# Nanobody variants against an AraC-type domain

The target is an AraC-type arabinose-binding/dimerisation domain-containing protein from Bacilli.

Target sequence: MQVISTPYVLNERKKQAGKVFETSKAQVLNIQLKSGESIPDHFADCDVLIIVRSGIVSFTVNDETVELTSESLLHMEPKELHSLTAKEDADVVVVKIK

Starting nanobody, numbered sequentially along the chain: EVQLVESGGGLVQPGGSLRLSCAASGFLANVQMMAWYRQAPGKGRELVAGILKSGSIAYADSVKGRFTISRDNAKNTLYLQMNSLRPEDTAVYYCAALAEDPVDPNNFEDYWGQGTLVTVSS

This is the structural model for those sequences.
Amino acid sequence: MQVISTPYVLNERKKQAGKVFETSKAQVLNIQLKSGESIPDHFADCDVLIIVRSGIVSFTVNDETVELTSESLLHMEPKELHSLTAKEDADVVVVKIK
Amino acid sequence: EVQLVESGGGLVQPGGSLRLSCAASGFLANVQMMAWYRQAPGKGRELVAGILKSGSIAYADSVKGRFTISRDNAKNTLYLQMNSLRPEDTAVYYCAALAEDPVDPNNFEDYWGQGTLVTVSS
């Protein structure tokens, strides 16, 4: 059993995105954004789940835009292009399923 | 610490072809993705094509079947072959690399070239 600490750290930075856990079966990232900050279009070669832990995030996937909060999950298929913009200070967990 | 230099842009007629090159140098070991983005006047920057470290490739729908991304690992060079060019392909094309930060593994860094202009006009 392992507890992985991912505290919100953006008092000093406007954004941070990085890998917080990885096995042969999954990679987990934490993305933290101040309001108005963005991650440009990118993709993964696996299925991806997006969990918003706090804030409101606008995701654009293949030119379709959706708004996520802590009350919803987003699933993306392999190779779907996506970008995101924080509408409020946001904390996002990304699970890549290998 | 990654440097990217694009070349190959220019003026071309609709239906024509161009090949863009991006020479990469510096510390490349942590690069996870290389890609071509473009920005038309008054528009945001959009991904055109990307290639992951694994070799997996994705294209924007607007260029699929017309553009081909490739890389030459021996020369550290990324290519974009653009065929059947249309006026709406007119943009500044940027080479980009996404890398893990070697000092802070919980942080990714993106690197950008200066851009090369492609104009498709009759």

All structures and outcomes here are computational predictions about the interface, not measurements.

1. What happens with leucine in place of Asn106, in the binder's CDR3 loop? Prediction: the modelled interface is about the same, so the starting design remains the parent, the design each new variant builds on. Leucine keeps the backbone hydrogen bond to target Gln16 and adds a nonpolar contact with Val20, to no clear benefit.

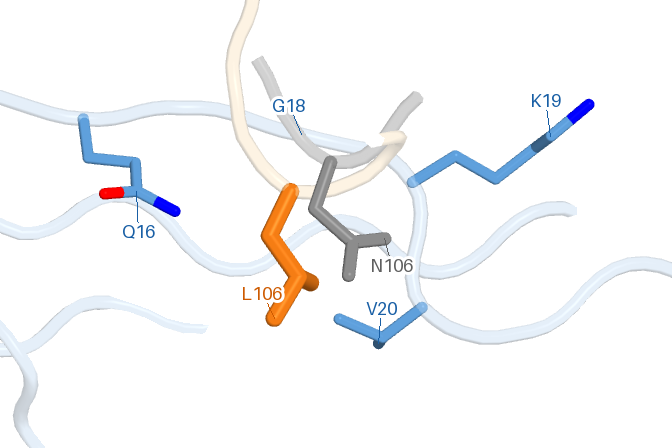
Leucine in place of Asn106 near target Gln16, Lys19 and Val20, with the old side chain gray, the new one orange and target residues blue. These views use one predicted model apiece and draw its polar contacts as dashes; only those that persist from model to model count as bonds in the text.

2. What about tyrosine in place of Asn106? Prediction: the modelled interface holds level, and the parent stays. Like leucine, tyrosine retains the backbone bond to target Gln16 and reaches Val20, while binder Leu47 gains a backbone hydrogen bond to target Asp41. In this parent, position 106 seems to accept quite different side chains.

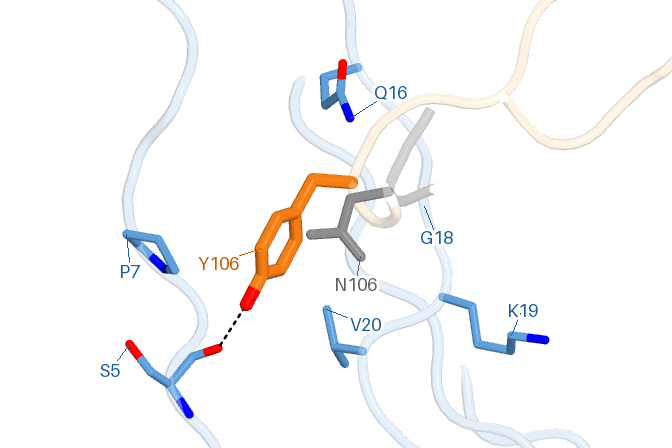
Tyrosine in place of Asn106, with target Pro7, Gln16 and Val20.

3. How does arginine in place of Leu52, in CDR2, fare? Prediction: the modelled interface deteriorates sharply, and the mutation is dropped. Leucine lies against target Phe43, Ala44 and Asp45. The arginine variant cannot be placed reliably, so its contacts are unknown, though a long, charged side chain may fit poorly where a compact, nonpolar one sat.

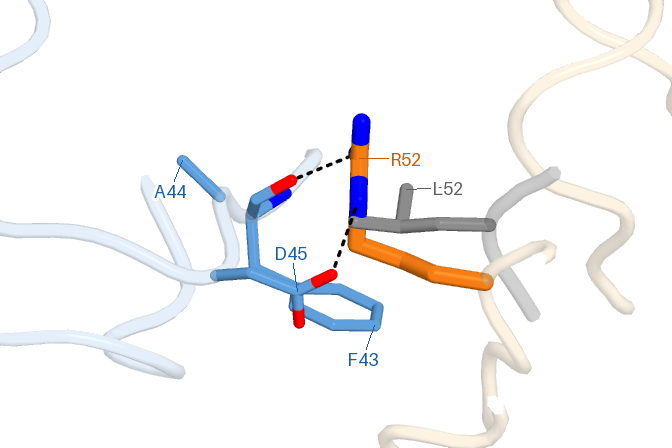
Arginine in place of Leu52, with target Phe43, Ala44 and Asp45.

4. What does leucine in place of Phe108 do in CDR3? Prediction: the modelled interface changes little, and phenylalanine stays. The main-chain hydrogen bond with target Ala17 survives, but the smaller side chain no longer reaches Leu29. That contact appears dispensable in this parent.

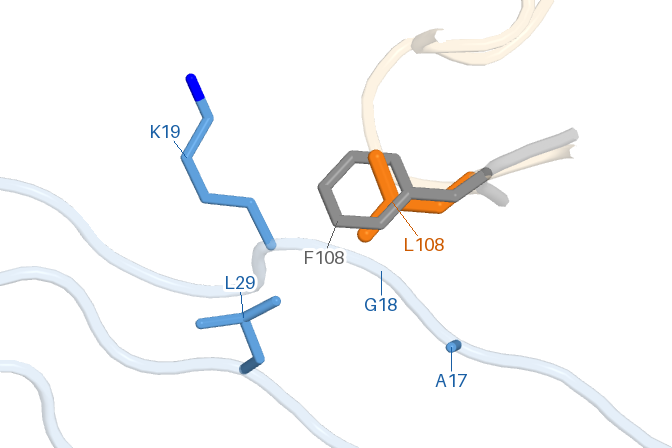
Leucine in place of Phe108, with target Ala17, Gly18, Lys19 and Leu29.

5. What follows from arginine in place of Asp104, a charge reversal in CDR3? Prediction: the modelled interface improves greatly, and this variant becomes the parent. Aspartate forms a salt bridge with target Arg13, whereas arginine puts a like charge beside it and hydrogen-bonds to Gln16. Binder Asn106 now rests against target Lys19 and pairs with it backbone to backbone, and binder Leu47 gains a backbone bond to target Asp41. The loop seems to settle differently, which may outweigh the charge repulsion.

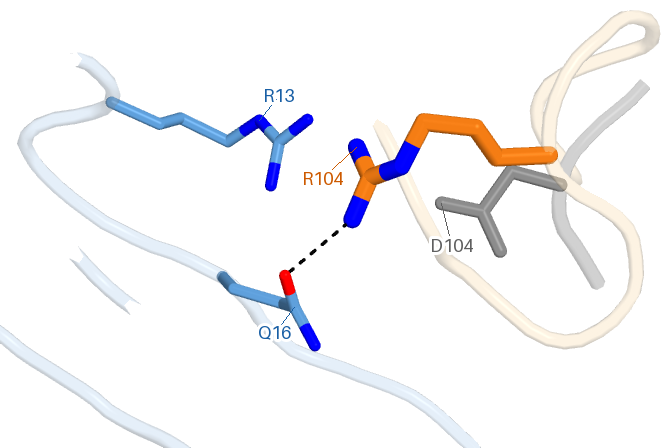
Arginine in place of Asp104, with target Arg13 and Gln16.

6. What is the effect of aspartate in place of Asn106? Prediction: there is a large deterioration in the modelled interface, so asparagine is kept. Aspartate loses the main-chain bond with target Lys19 and only grazes that residue and Ala17. Binder Arg104 also loses its hydrogen bond to target Gln16. Since aspartate and asparagine are similar in shape, the added charge or missing amide probably unsettles the loop.

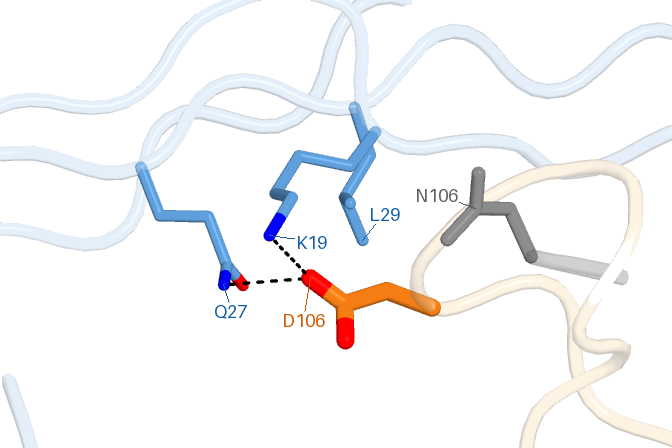
Aspartate in place of Asn106, with the old binder overlaid on the new pose near target Lys19, Gln27 and Leu29.

7. How does tryptophan in place of Arg104 compare? Prediction: the modelled interface deteriorates, and arginine remains. The ring lies against target Pro7, Val20 and Asn30, and the like charge near Arg13 is gone. However, so are the hydrogen bond to Gln16 and binder Phe108's contact with target Gly18. The new packing apparently does not make up for these losses.

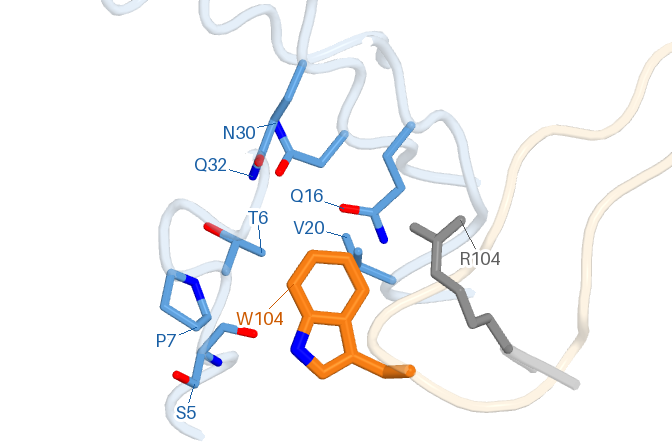
Tryptophan in place of Arg104, with the old binder overlaid on the new pose near target Pro7, Gln16, Val20 and Asn30.

8. What happens with valine in place of Ser56, in CDR2? Prediction: the modelled interface is essentially unchanged, and serine stays. Valine still touches target Asp45, and both it and binder Ala58 pick up contact with target Lys79. There seems to be room for a small branched side chain, but little reward.

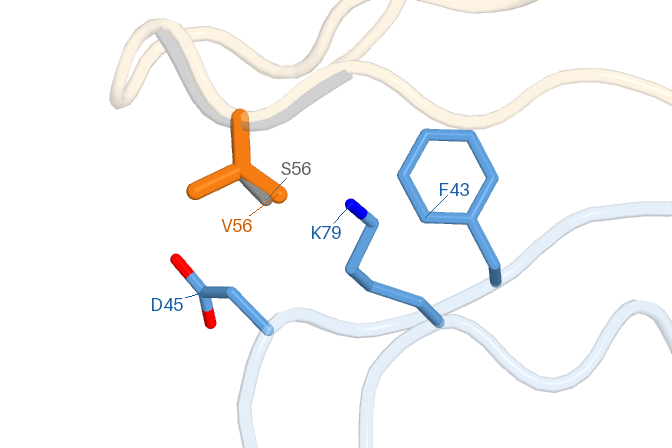
Valine in place of Ser56, with target Phe43, Asp45 and Lys79.

9. What about tyrosine in place of Phe108? Prediction: the modelled interface improves, and Tyr108 joins Arg104 in the parent. Both residues make the main-chain bond with target Ala17 and cover Gly18, but tyrosine contacts Leu29 where phenylalanine, in the Arg104 background, contacts Lys19. Glycine leaves a strand's surface open to a flat ring, and the hydroxyl may adjust how that ring sits. No hydrogen bond from the hydroxyl is evident.

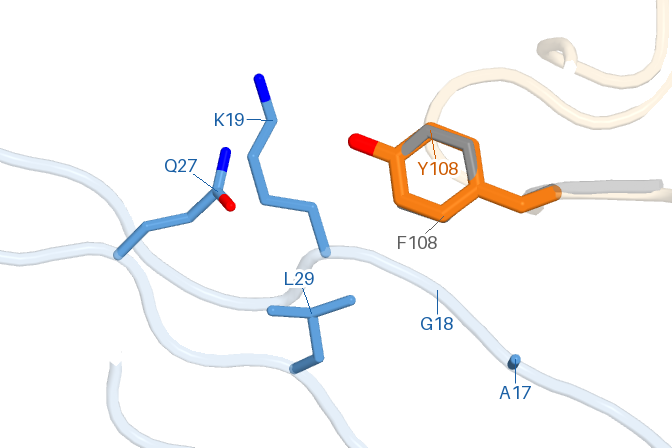
Tyrosine in place of Phe108, with target Ala17, Gly18, Lys19 and Leu29.

10. What does aspartate in place of Glu109 do in CDR3? Prediction: the modelled interface stays much as it was, and the parent is retained. Neither residue makes lasting contact with the target, so shortening the side chain while keeping its charge plausibly matters little.

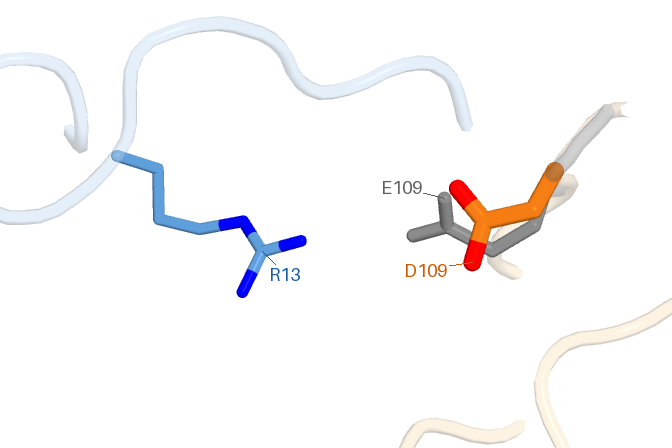
Aspartate in place of Glu109, with target Arg13.

11. How does tyrosine in place of Asn107, also in CDR3, fare? Prediction: the modelled interface deteriorates, so the mutation is set aside. Either side chain leans on target Gln16, and the ring finds no new partner. Binder Asp110 loses contact with target Pro40, hinting at a shift in the loop, but the local contacts do not explain the result.

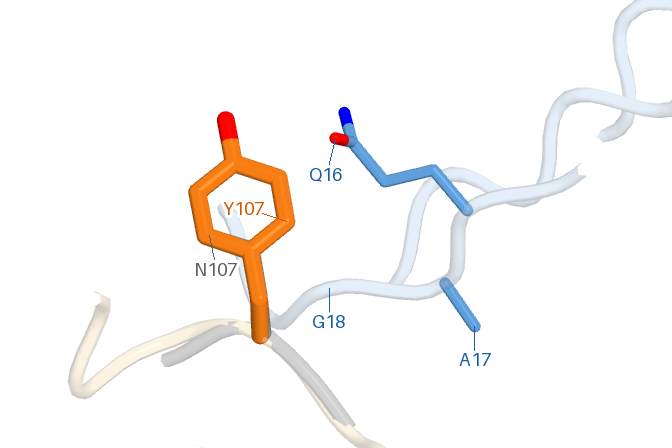
Tyrosine in place of Asn107, with target Gln16, Ala17 and Gly18.

12. What follows from lysine in place of Leu52? Prediction: the modelled interface deteriorates severely, and leucine stays. Lysine still touches target Phe43, hydrogen-bonds to its backbone and forms a salt bridge with Asp45, but gives up leucine's packing against Ala44 and Asp45. The hydrogen bond to target Asp45 passes from binder Ser54 to Ser56, and binder Glu46 comes near the like-charged target Asp63. A close nonpolar fit seems to count for more here than charge pairing.

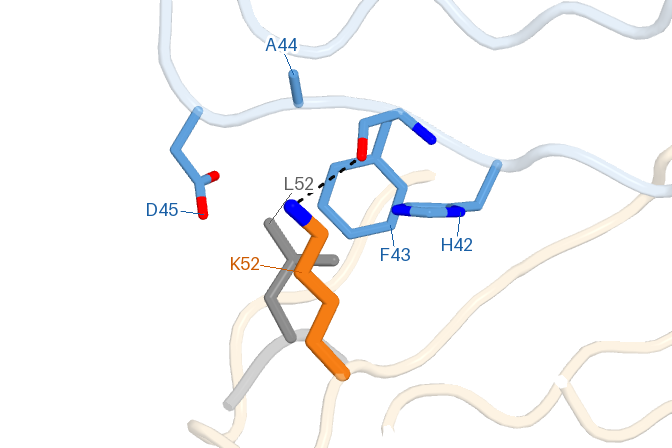
Lysine in place of Leu52, with target His42, Phe43, Ala44 and Asp45.

13. What is the effect of tryptophan in place of Tyr108? Prediction: the deterioration of the modelled interface is large, and tyrosine is kept. Tryptophan preserves the bond with target Ala17 and extends the packing from Gly18 and Leu29 to Ala17 and Lys19. Yet binder Arg104 and Asn106 lose their hydrogen bonds to target Gln16 and Lys19, respectively. The bigger ring may make room for itself at its neighbours' expense.

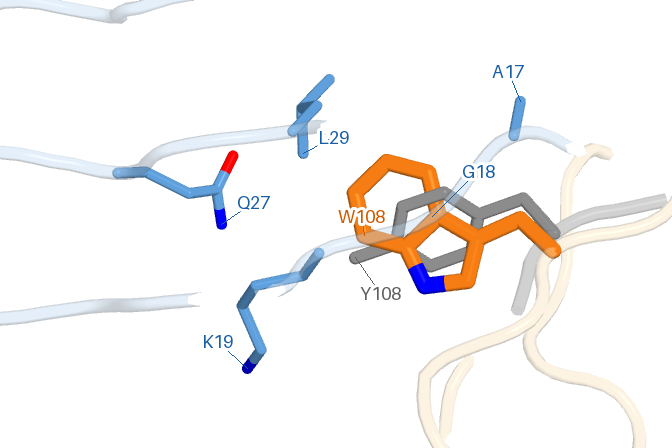
Tryptophan in place of Tyr108, with target Ala17, Gly18, Lys19 and Leu29.

14. How does methionine in place of Tyr108 compare? Prediction: the modelled interface again deteriorates greatly, leaving the parent as it is. Methionine touches target Ala17 and keeps the main-chain bond, but misses Gly18 and Leu29. Binder Glu100 gains a salt bridge with target Lys19, while binder Asp110 leaves target Pro40. In this parent, a flexible chain seems a poor substitute for the flat ring.

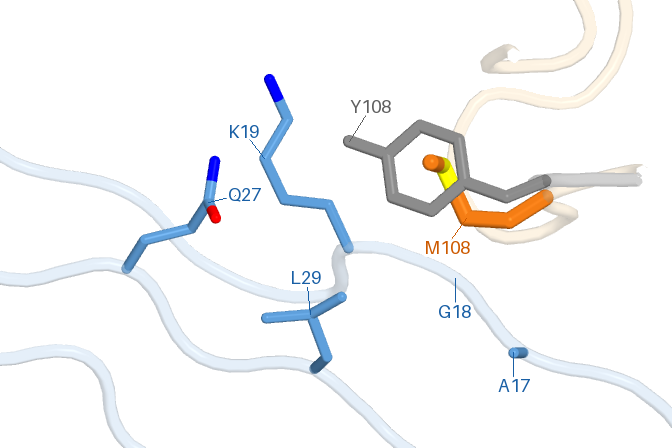
Methionine in place of Tyr108, with target Ala17, Gly18, Lys19 and Leu29.

15. What happens with tyrosine in place of Leu52? Prediction: the modelled interface deteriorates steeply, and leucine remains. No dependable pose emerges to compare with leucine's fit against target Phe43, Ala44 and Asp45. Tyrosine, lysine and arginine are all longer and more polar than leucine, and either property could be responsible.

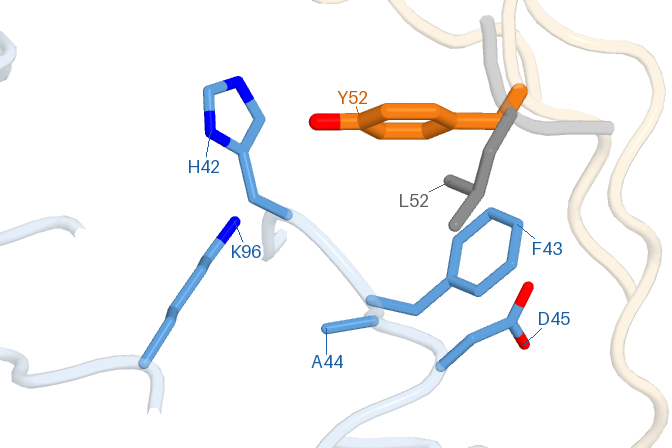
Tyrosine in place of Leu52, with target His42, Phe43, Ala44 and Asp45.

16. What about lysine in place of Ser56? Prediction: this variant's modelled interface deteriorates by a wide margin, so serine stays. A simple contact with target Asp45 becomes a salt bridge, but binder Leu52 comes away from target Ala44 and Asp45, and binder Leu47 loses its backbone bond to target Asp41. Binder Arg45 and Ala58 gain contacts with target Ser83 and Leu81, respectively, and binder Glu46 nears the like charge of target Asp63. Such scattered changes suggest that lysine, unlike the smaller valine, shifts how the nanobody sits.

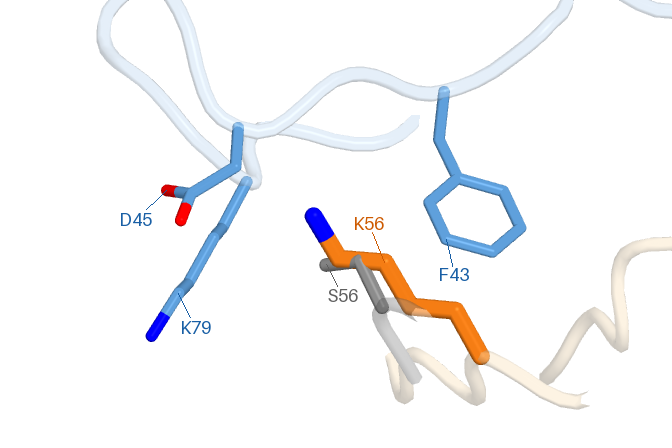
Lysine in place of Ser56, with target Phe43, Asp45 and Lys79.

17. What does glycine in place of Asn106 do? Prediction: the modelled interface deteriorates strongly, and asparagine is retained. The main-chain bond with target Lys19 persists, but the packing against it disappears, as does binder Asp110's contact with target Pro40. Glycine may also loosen the loop. The tolerated leucine and tyrosine mutations predate Arg104, so this position may be more demanding now that it engages Lys19.

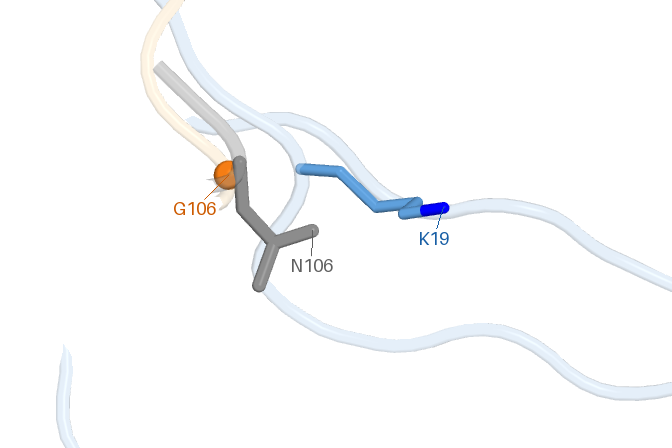
Glycine in place of Asn106, with target Lys19.

18. How does phenylalanine in place of Asp110, in CDR3, fare? Prediction: the modelled interface improves, and the mutation is carried forward. Aspartate touches target Pro40 and forms a salt bridge with Lys15, whereas phenylalanine keeps only the proline contact. Binder Tyr37 loses its own contact with that proline, and binder Leu47 its backbone bond to target Asp41. Aromatic rings often stack well on proline, which may explain a gain that the contacts alone do not.

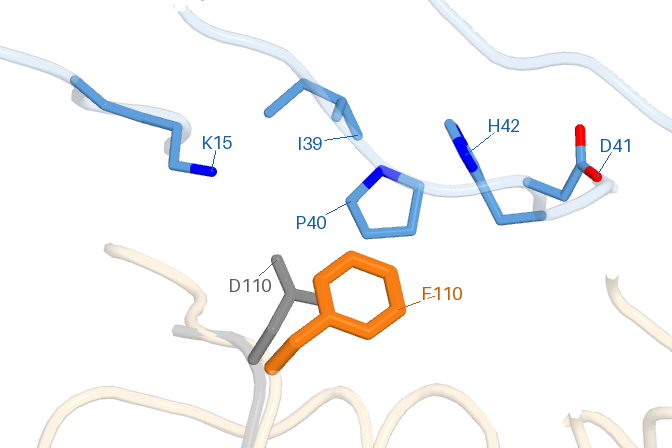
Phenylalanine in place of Asp110, with target Lys15, Ile39, Pro40 and Asp41.

The top-ranked variant carries Arg104, Tyr108 and Phe110. Its interface is predicted with confidence and is greatly improved over the starting model.

Final sequence: EVQLVESGGGLVQPGGSLRLSCAASGFLANVQMMAWYRQAPGKGRELVAGILKSGSIAYADSVKGRFTISRDNAKNTLYLQMNSLRPEDTAVYYCAALAEDPVRPNNYEFYWGQGTLVTVSS

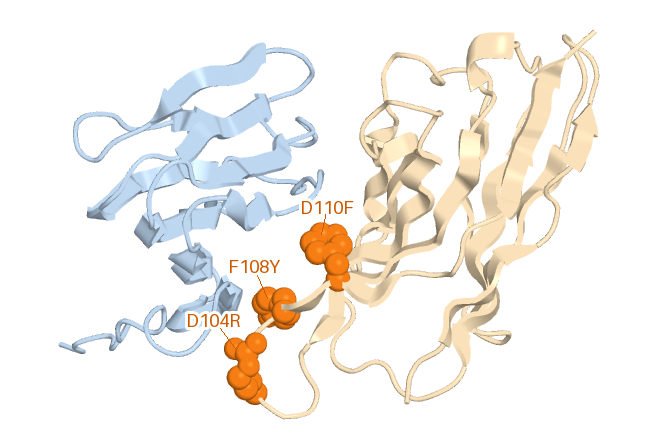
The final complex, with the target pale blue, the binder pale orange and side chains that differ from the start as orange spheres.

So what does this target want from a binder? The predictions favor a CDR3 that lies along the target strand from Gln16 to Lys19. Binder Arg104 hydrogen-bonds to target Gln16, while binder Asn106 and Tyr108 pair with the backbone of target Lys19 and Ala17. Of the residues tried, arginine does best at 104 and tyrosine at 108, where the ring covers target Gly18 and Leu29. At 110, an aromatic ring against target Pro40 is preferred to an acid.

At the target loop from Asp41 to Asp45, the predictions favor compact, nonpolar leucine at binder position 52 and a small residue at 56. Binder Met33, Tyr37, Leu47, Ser54 and Ala58 also contact this loop, although no variant tests them.

The models argue against long or bulky polar residues at 52, lysine at 56, aspartate or tryptophan at 104 and tyrosine at 107. With Arg104 present, they also disfavor aspartate or glycine at 106 and tryptophan or methionine at 108. Charge matching alone is a poor guide here, since both new salt bridges to target Asp45 accompany large deteriorations. The predictions instead favor side chains that preserve close packing at the loop and backbone pairing along the strand.